Engineer: The target is a DNA ligase LigA-related protein from Eubacterium, with this sequence: MTVAEKIKQRRLQMIVHSAIYYILNDNIISDAQWSQWANELKVLQENYPETAAEVEYAEYFKDWDASTGFNLPINDEWALRKAEQLMKWRERSTSKRND

The starting design is a 79-residue minibinder: EDEIDYYIRQYFKARSEEEALEYIDVVYVLASGLLTDDEERLREYKAKAESFFKDVIKNSKSPILRAAARESLEDVRSQ

In silico complex, binder last:
């Protein structure tokens, strides 16, 4: 996985899991996991600023301090749609035992 | 059985368009990298998901299912 791919993955993880937390009032990953991924993203962006500027959502992460996802674009139509898809996955995965 | 293979199979057993659509969404989630750090599994799941979405686009008679698979395929490729 390239640096650019990892930055994108982490940005999408922060946005979507924050949408689950703040808008859907739920969680799939733990606070510890969210913080770990947030800190990894912060370090990647500090170490590869030119790459980070080229990856999607750069404007929202430029001054982001990895402390919270509240001010990320969590109300975006795409983000809410992915949050709902993750919630459907959890529902299906907890009920799939009988065929 | 790999989780992604299970949900692909459920899509073909779905009894409604709504249920089939949910399985397209679940397959996307597994391939999306939103849930895991396991790069080897993610690479395998992305390959299976792409093949599956292409099959839906080619063979489904439902415009809704084809559109969902097309969007999911585009999203997986852009990651």
């Amino acid at each position: 996985m390239t640096v650019a791919e990892k930055i994108k993955q982490r940005r999408l993880q922060m946005i979507v899991h924050s949408a689950i937390y703040y808008i859907l009032n739920d969680n799939i990953i733990s606070d510890a996991q969210w913080s770990q991924w947030a800190n990894e993203l912060k370090v990647l962006q500090e170490n590869y600023p030119e790459t980070a500027a080229e990856v999607e959502y750069a404007e929202y992460f430029k001054d982001w301090d990895a402390s919270t996802g509240f001010n990320l674009p969590i109300n975006d139509e795409w983000a809410l749609r992915k949050a709902e898809q993750l919630m459907k996955w959890r529902e299906r995965s907890t009920s799939k035992r009988n065929d | 059985e790999d989780e992604i293979d299970y949900y692909i199979r459920q899509y073909f057993k779905a009894r409604s368009e709504e249920e089939a659509l949910e399985y397209i969404d679940v397959v996307y989630v597994l391939a999306s990298g939103l849930l895991t750090d396991d790069e080897e599994r993610l690479r395998e799941y992305k390959a299976k998901a792409e093949s599956f979405f292409k099959d839906v686009i080619k063979n489904s008679k439902s415009p809704i299912l084809r559109a969902a698979a097309r969007e999911s395929l585009e999203d997986v490729r852009s990651q």

What does the site look like?

Analyst: All the structures and binding outcomes here are computed predictions, not measurements. The site is mostly helical. The binder's second helix lies along target Gln85, Leu86, Trp89 and Arg92, and the following loop reaches target Gln9, Leu12, Gln13, Val16 and His17. Around these, acidic binder residues pair with target lysines and arginines.

Engineer: With the starting design as the baseline, what does Glu3 to Trp do in the binder's first helix?

Analyst: That variant is predicted to bind more weakly. Glu3 hydrogen-bonds to target Trp89, whereas the tryptophan rests against target Lys96. Binder Val26 also gains contact with target Arg92. The bulky ring may suit this spot poorly, though the contacts don't settle the cause.

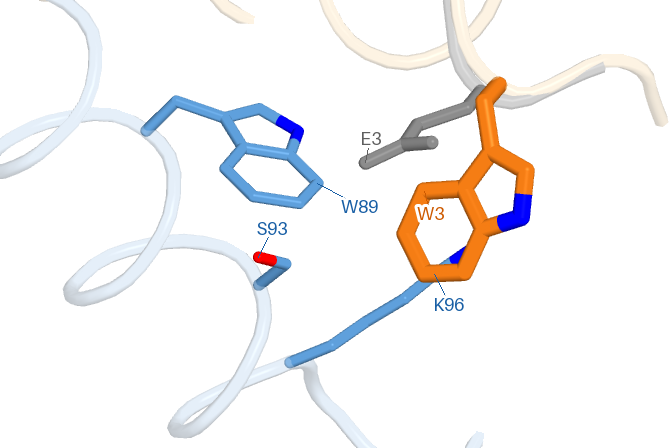
Glu3 to Trp, with the old side chain in gray, the new one in orange, and target Trp89, Ser93 and Lys96 in blue. Only one of the repeated predictions is pictured each time, with dashes for its possible hydrogen bonds; the text counts only contacts that most of the models share.

Engineer: What about Tyr23 to Gly, in the second helix?

Analyst: It is predicted to bind worse. Tyr23 lies against target Arg92 and hydrogen-bonds to it, while glycine makes no lasting contact. Binder Tyr7 also loses its hydrogen bond to the backbone of target Ser93. Removing the ring probably costs useful packing, and glycine tends to destabilize helices.

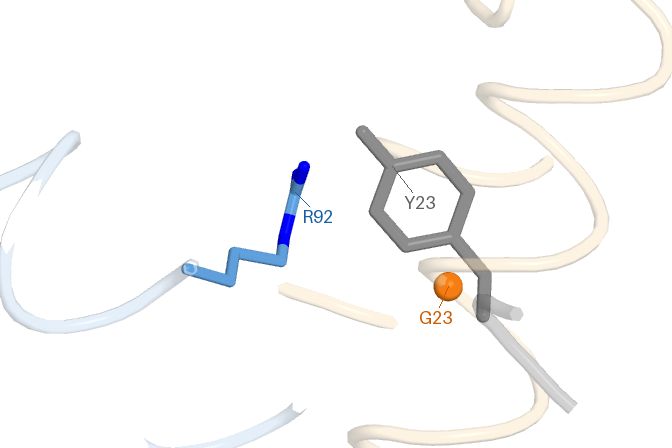
Tyr23 to Gly, beside target Arg92.

Engineer: And Ser78 to Ala, in the fourth helix?

Analyst: Predicted binding is about the same, so the baseline stays. The serine hydroxyl's hydrogen bond to target Lys8 disappears, but the backbone bond to that lysine survives. The hydroxyl appears dispensable.

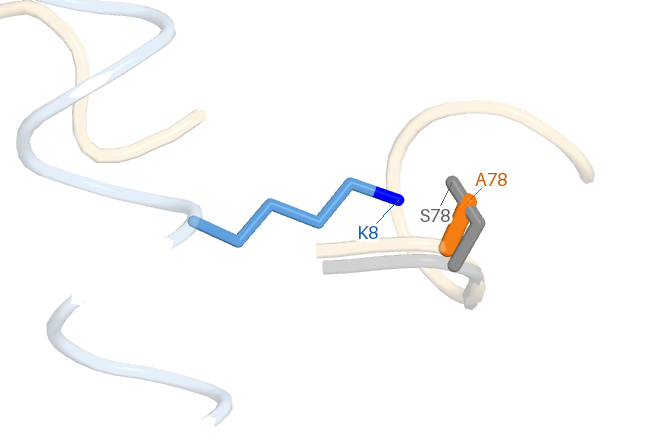
Ser78 to Ala, near target Lys8.

Engineer: How does Glu22 to Asp fare, in the second helix?

Analyst: This variant is predicted to bind more tightly and becomes the baseline. Glu22 forms a salt bridge with target Arg92. Aspartate, one carbon shorter, bridges to both Lys88 and Arg92 of the target and nestles against them. Nearby, binder Asp25 gains a salt bridge to target Arg81, while binder Val26 and Tyr28 gain contact with target Arg92 and Gln85, respectively. The shorter acid may let this helix sit more snugly.

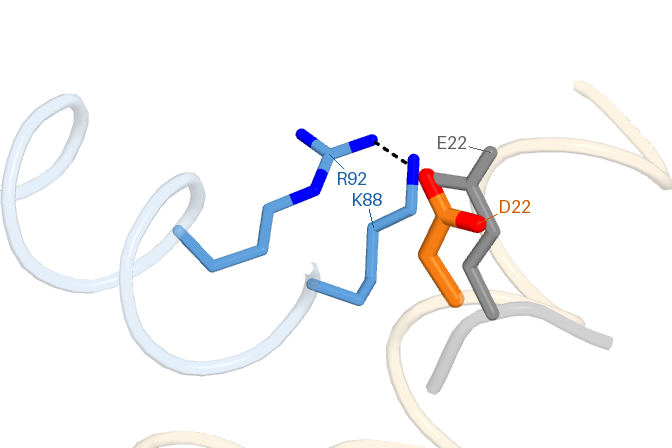
Glu22 to Asp, with target Lys88 and Arg92.

Engineer: What happens with Glu71 to Arg, in the fourth helix?

Analyst: There is little change in predicted binding, and Glu71 stays. Its salt bridge with target Arg81 gives way to neighboring positive charges, and binder Asp25 loses its bridge to Arg81 too. That looks unfavorable, so the contacts don't explain the result. Pairing with this arginine may simply contribute little.

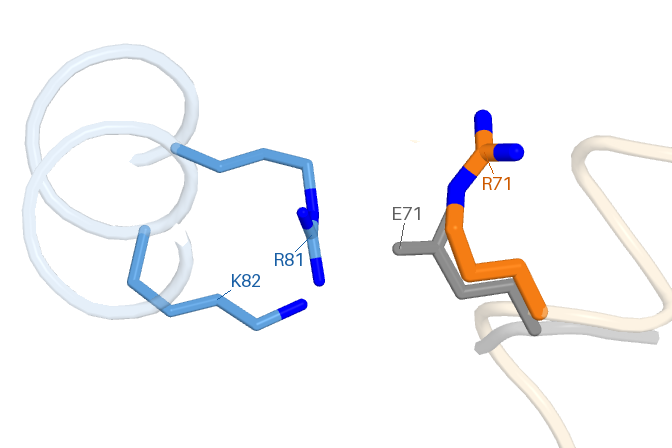
Glu71 to Arg, near target Arg81 and Lys82.

Engineer: And Glu39 to Gln, in the third helix?

Analyst: It is predicted to bind about as well as the baseline and isn't kept. The neutral amide gives up the salt bridge to target Lys6 but still rests against target Met1, suggesting that the charge is not essential.

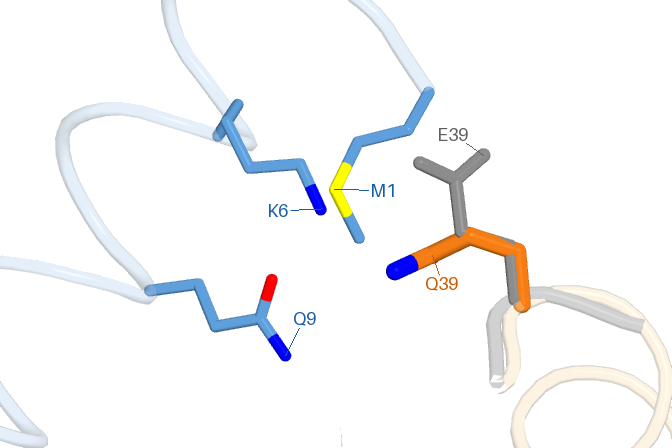
Glu39 to Gln, with target Met1, Lys6 and Gln9.

Engineer: What does Val26 to Leu do in the second helix?

Analyst: The leucine variant is predicted to bind more weakly. In the baseline, Val26 fits against target Lys88, Trp89 and Arg92, and leucine loses the Lys88 contact. Binder Tyr7 and Asp22 also lose their packing against target Arg92, and Tyr7 its hydrogen bond to the target's Ser93 backbone. Both side chains are hydrophobic, so size and shape are the likely problem: leucine may be too long for this space.

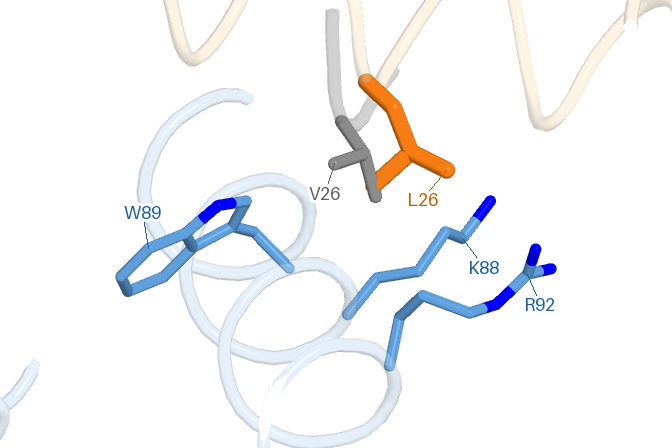
Val26 to Leu, among target Lys88, Trp89 and Arg92.

Engineer: How about Leu42 to Gln, in the third helix?

Analyst: Predicted binding hardly moves, and the baseline stands. Leu42 only grazes target Met1 and Gln9, and glutamine has no persistent contact, so there seems to be little at stake here.

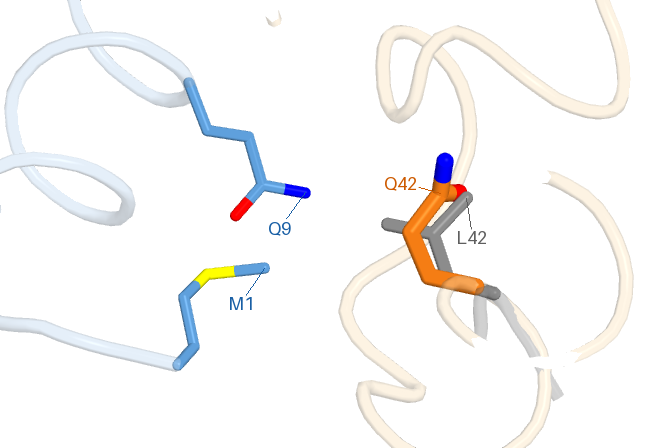
Leu42 to Gln, with target Met1 and Gln9.

Engineer: What about Tyr23 to Phe, back in the second helix?

Analyst: That variant is predicted to bind about equally well, so Tyr23 stays. Phenylalanine loses the hydrogen bond to target Arg92 but keeps its ring against that residue. Set beside the glycine result, this suggests that the ring matters more than the hydroxyl, whether through packing or by supporting the helix.

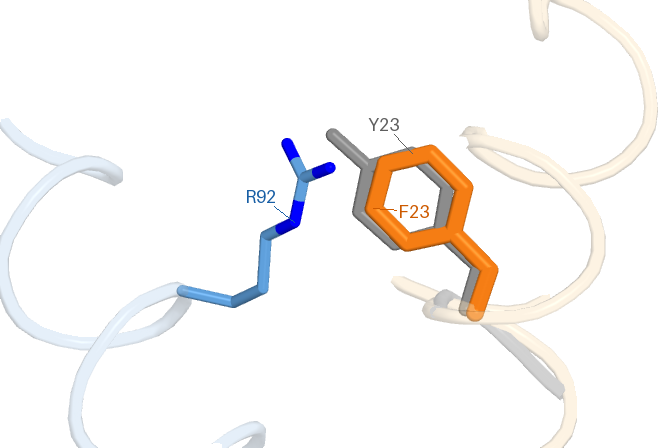
Tyr23 to Phe, beside target Arg92.

Engineer: And Tyr6 to Phe, in the first helix?

Analyst: Binding is predicted to be much the same, and the substitution is dropped. Tyr6 leans on target Lys96, while phenylalanine only brushes it. Close contact with this lysine seems to add little.

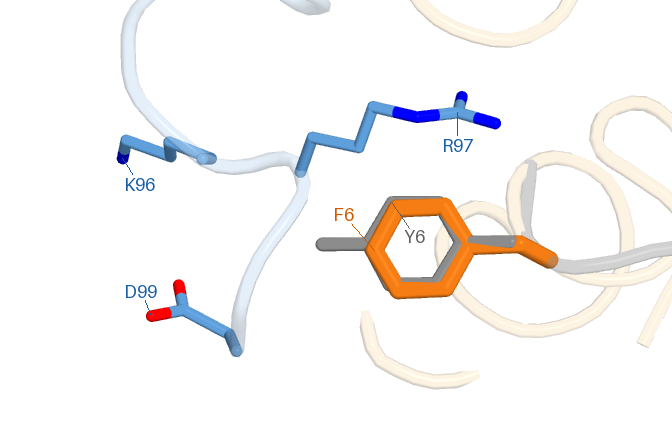
Tyr6 to Phe, with target Lys96, Arg97 and Asp99.

Engineer: What comes of Leu34 to Tyr, in the loop after the second helix?

Analyst: It is predicted to bind neither better nor worse, so Leu34 remains. Leucine sits among target Leu12, Gln13, Val16 and Leu86. Tyrosine trades the Gln13 contact for target Lys82 and keeps the backbone hydrogen bond to target His17, while binder Leu35 loses touch with target Leu86. This largely hydrophobic patch apparently accepts a ring without rewarding it.

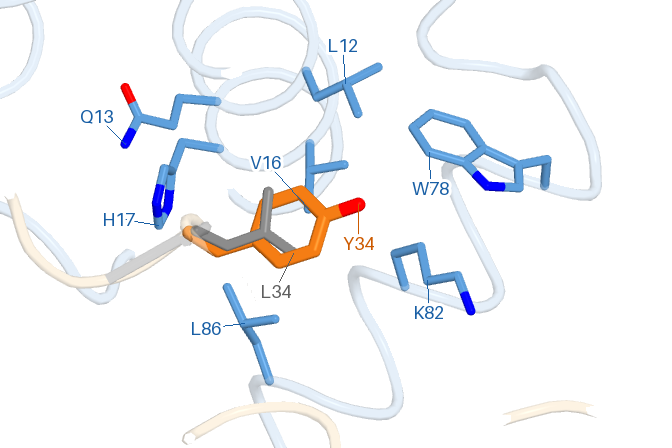
Leu34 to Tyr, with target residues including Leu12, Gln13, Val16, His17, Lys82 and Leu86.

Engineer: How does Glu3 to Ser fare, in the first helix?

Analyst: Predicted binding stays roughly level, and Glu3 is retained. Serine loses the hydrogen bond to target Trp89 and makes no stable contact. Binder Tyr7 loses its contacts with target Arg92 and Ser93, and binder Tyr23 its hydrogen bond to Arg92. Since all this is tolerated, the earlier tryptophan result more likely reflects the added bulk than the missing glutamate, although the baselines differ.

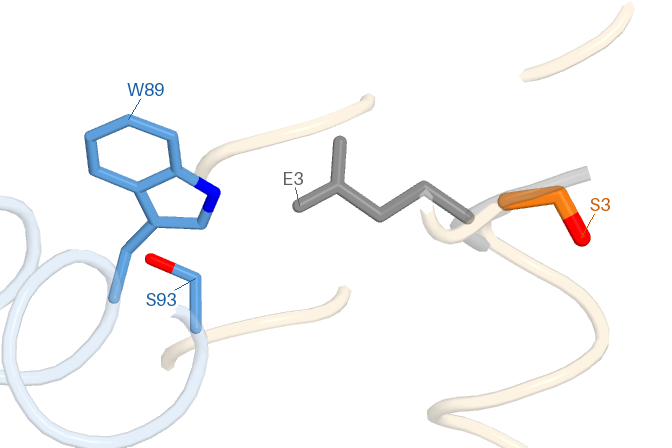
Glu3 to Ser, with target Trp89 and Ser93.

Engineer: What about Val29 to Ala, in the second helix?

Analyst: The alanine variant is predicted to bind better and is carried forward as the baseline. Val29 touches target Gln85, Leu86 and Trp89, and alanine keeps only Leu86 and Trp89. Meanwhile, binder Ser72 gains a hydrogen bond to target Gln85, and binder Asp25 comes up against target Lys88. The smaller side chain plausibly leaves room for Gln85 to reach a polar partner. Alanine also favors helices more than valine does, which may help.

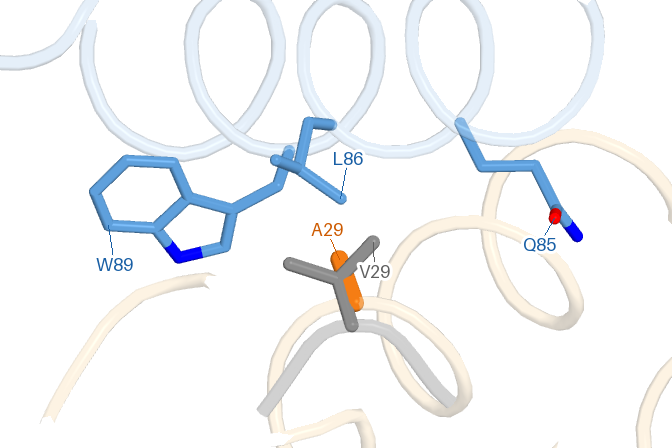
Val29 to Ala, facing target Gln85, Leu86 and Trp89.

Engineer: And Tyr6 to Lys, in the first helix?

Analyst: No real change in binding is predicted, and Tyr6 stays. The contact with target Lys96 gives way to a faint one with target Asn98. Binder Asp25 gains a salt bridge to target Lys88, while binder Asp22 loses packing against target Arg92 and binder Glu39 lets go of target Met1. Position 6 doesn't seem to need a ring.

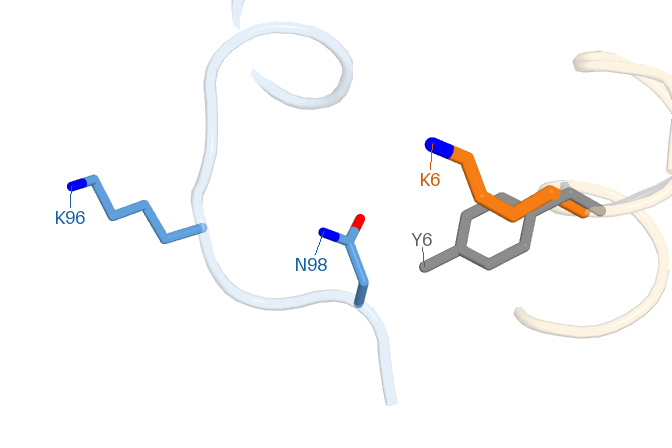
Tyr6 to Lys, with target Lys96 and Asn98.

Engineer: What does Glu39 to Gln do in the third helix of this baseline?

Analyst: Again it is predicted to bind about the same and isn't adopted. Here Glu39 has a hydrogen bond to the backbone of target Met1 as well as the salt bridge to target Lys6. Glutamine loses both while still lying against Met1. Water may compete for these polar interactions, limiting their value.

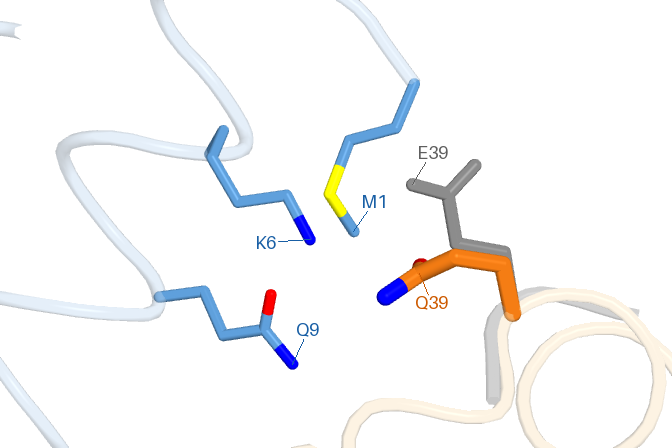
Glu39 to Gln on the Ala29 baseline, with target Met1, Lys6 and Gln9.

Engineer: How about Asp75 to Glu, in the fourth helix?

Analyst: Predicted binding is essentially unchanged, so Asp75 remains. The longer acid keeps the salt bridge to target Lys82 but loses the hydrogen bond and packing with target Trp78. Binder Asp25 gains a bridge to target Lys88, and the backbone of binder Thr36 bonds to target Gln13. Against that, binder Asp22 and Ala29 lose packing with target Arg92 and Trp89, respectively, and binder Ser72 loses its bond to target Gln85. The gains and losses may cancel.

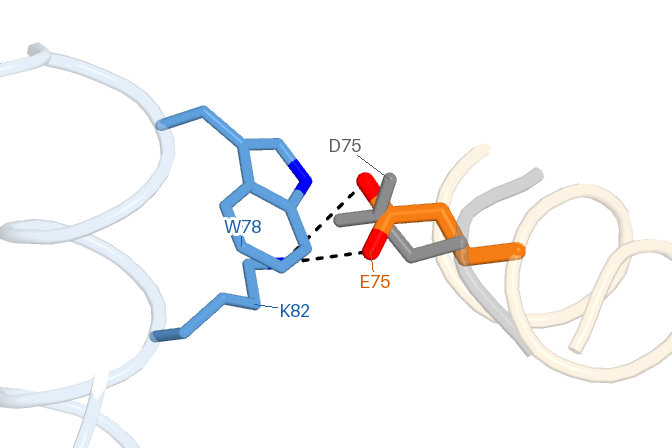
Asp75 to Glu, beside target Trp78 and Lys82.

Engineer: And Glu71 to Pro, in the same helix?

Analyst: It is predicted to bind about as tightly as the baseline, which stands. Proline scarcely reaches target Arg81, and the salt bridges to it from binder positions 71 and 25 vanish. Proline can disrupt a helix, but no penalty shows here. As with arginine at this position, those bridges look optional.

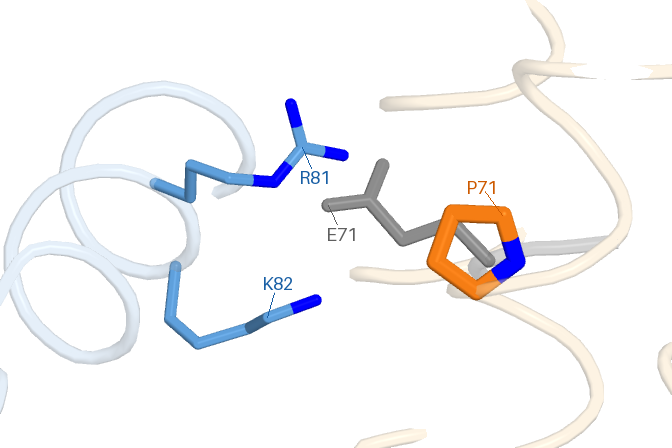
Glu71 to Pro, near target Arg81 and Lys82.

Engineer: Which design comes out best overall?

Analyst: The one carrying Glu22 to Asp and Val29 to Ala. It is predicted to bind far better than the start, and its interface is modelled with confidence. Its sequence is: EDEIDYYIRQYFKARSEEEALDYIDVVYALASGLLTDDEERLREYKAKAESFFKDVIKNSKSPILRAAARESLEDVRSQ

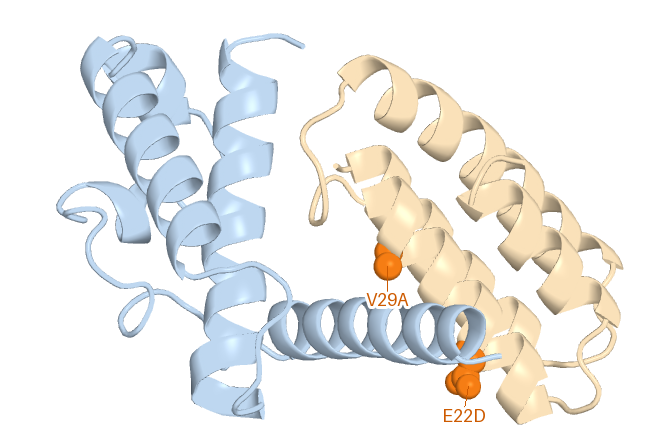
The whole final complex, with the target pale blue, the binder pale orange, and the substituted Asp22 and Ala29 side chains as orange spheres.

Engineer: So what does this target want from a binder?

Analyst: The predictions favor a close fit between the binder's second helix and the target's stretch from Gln85 to Arg92. That means a short acid at binder position 22 for target Lys88 and Arg92, an aromatic ring at 23, a compact valine at 26 and a small alanine at 29 beside target Trp89.

In the following loop, leucine or tyrosine at 34 covers target Leu12, Val16 and Leu86. The loop's backbone hydrogen bonds and binder Leu30, Leu35 and Asp37 also line the interface, though no variant tests their importance. Binder positions 6, 39, 42, 71, 75 and 78 tolerate the substitutions tried, even where a salt bridge is lost.

The predictions argue against tryptophan at 3, glycine at 23 and leucine at 26. Along the second helix, they favor keeping the ring at 23 and using short side chains at 22, 26 and 29.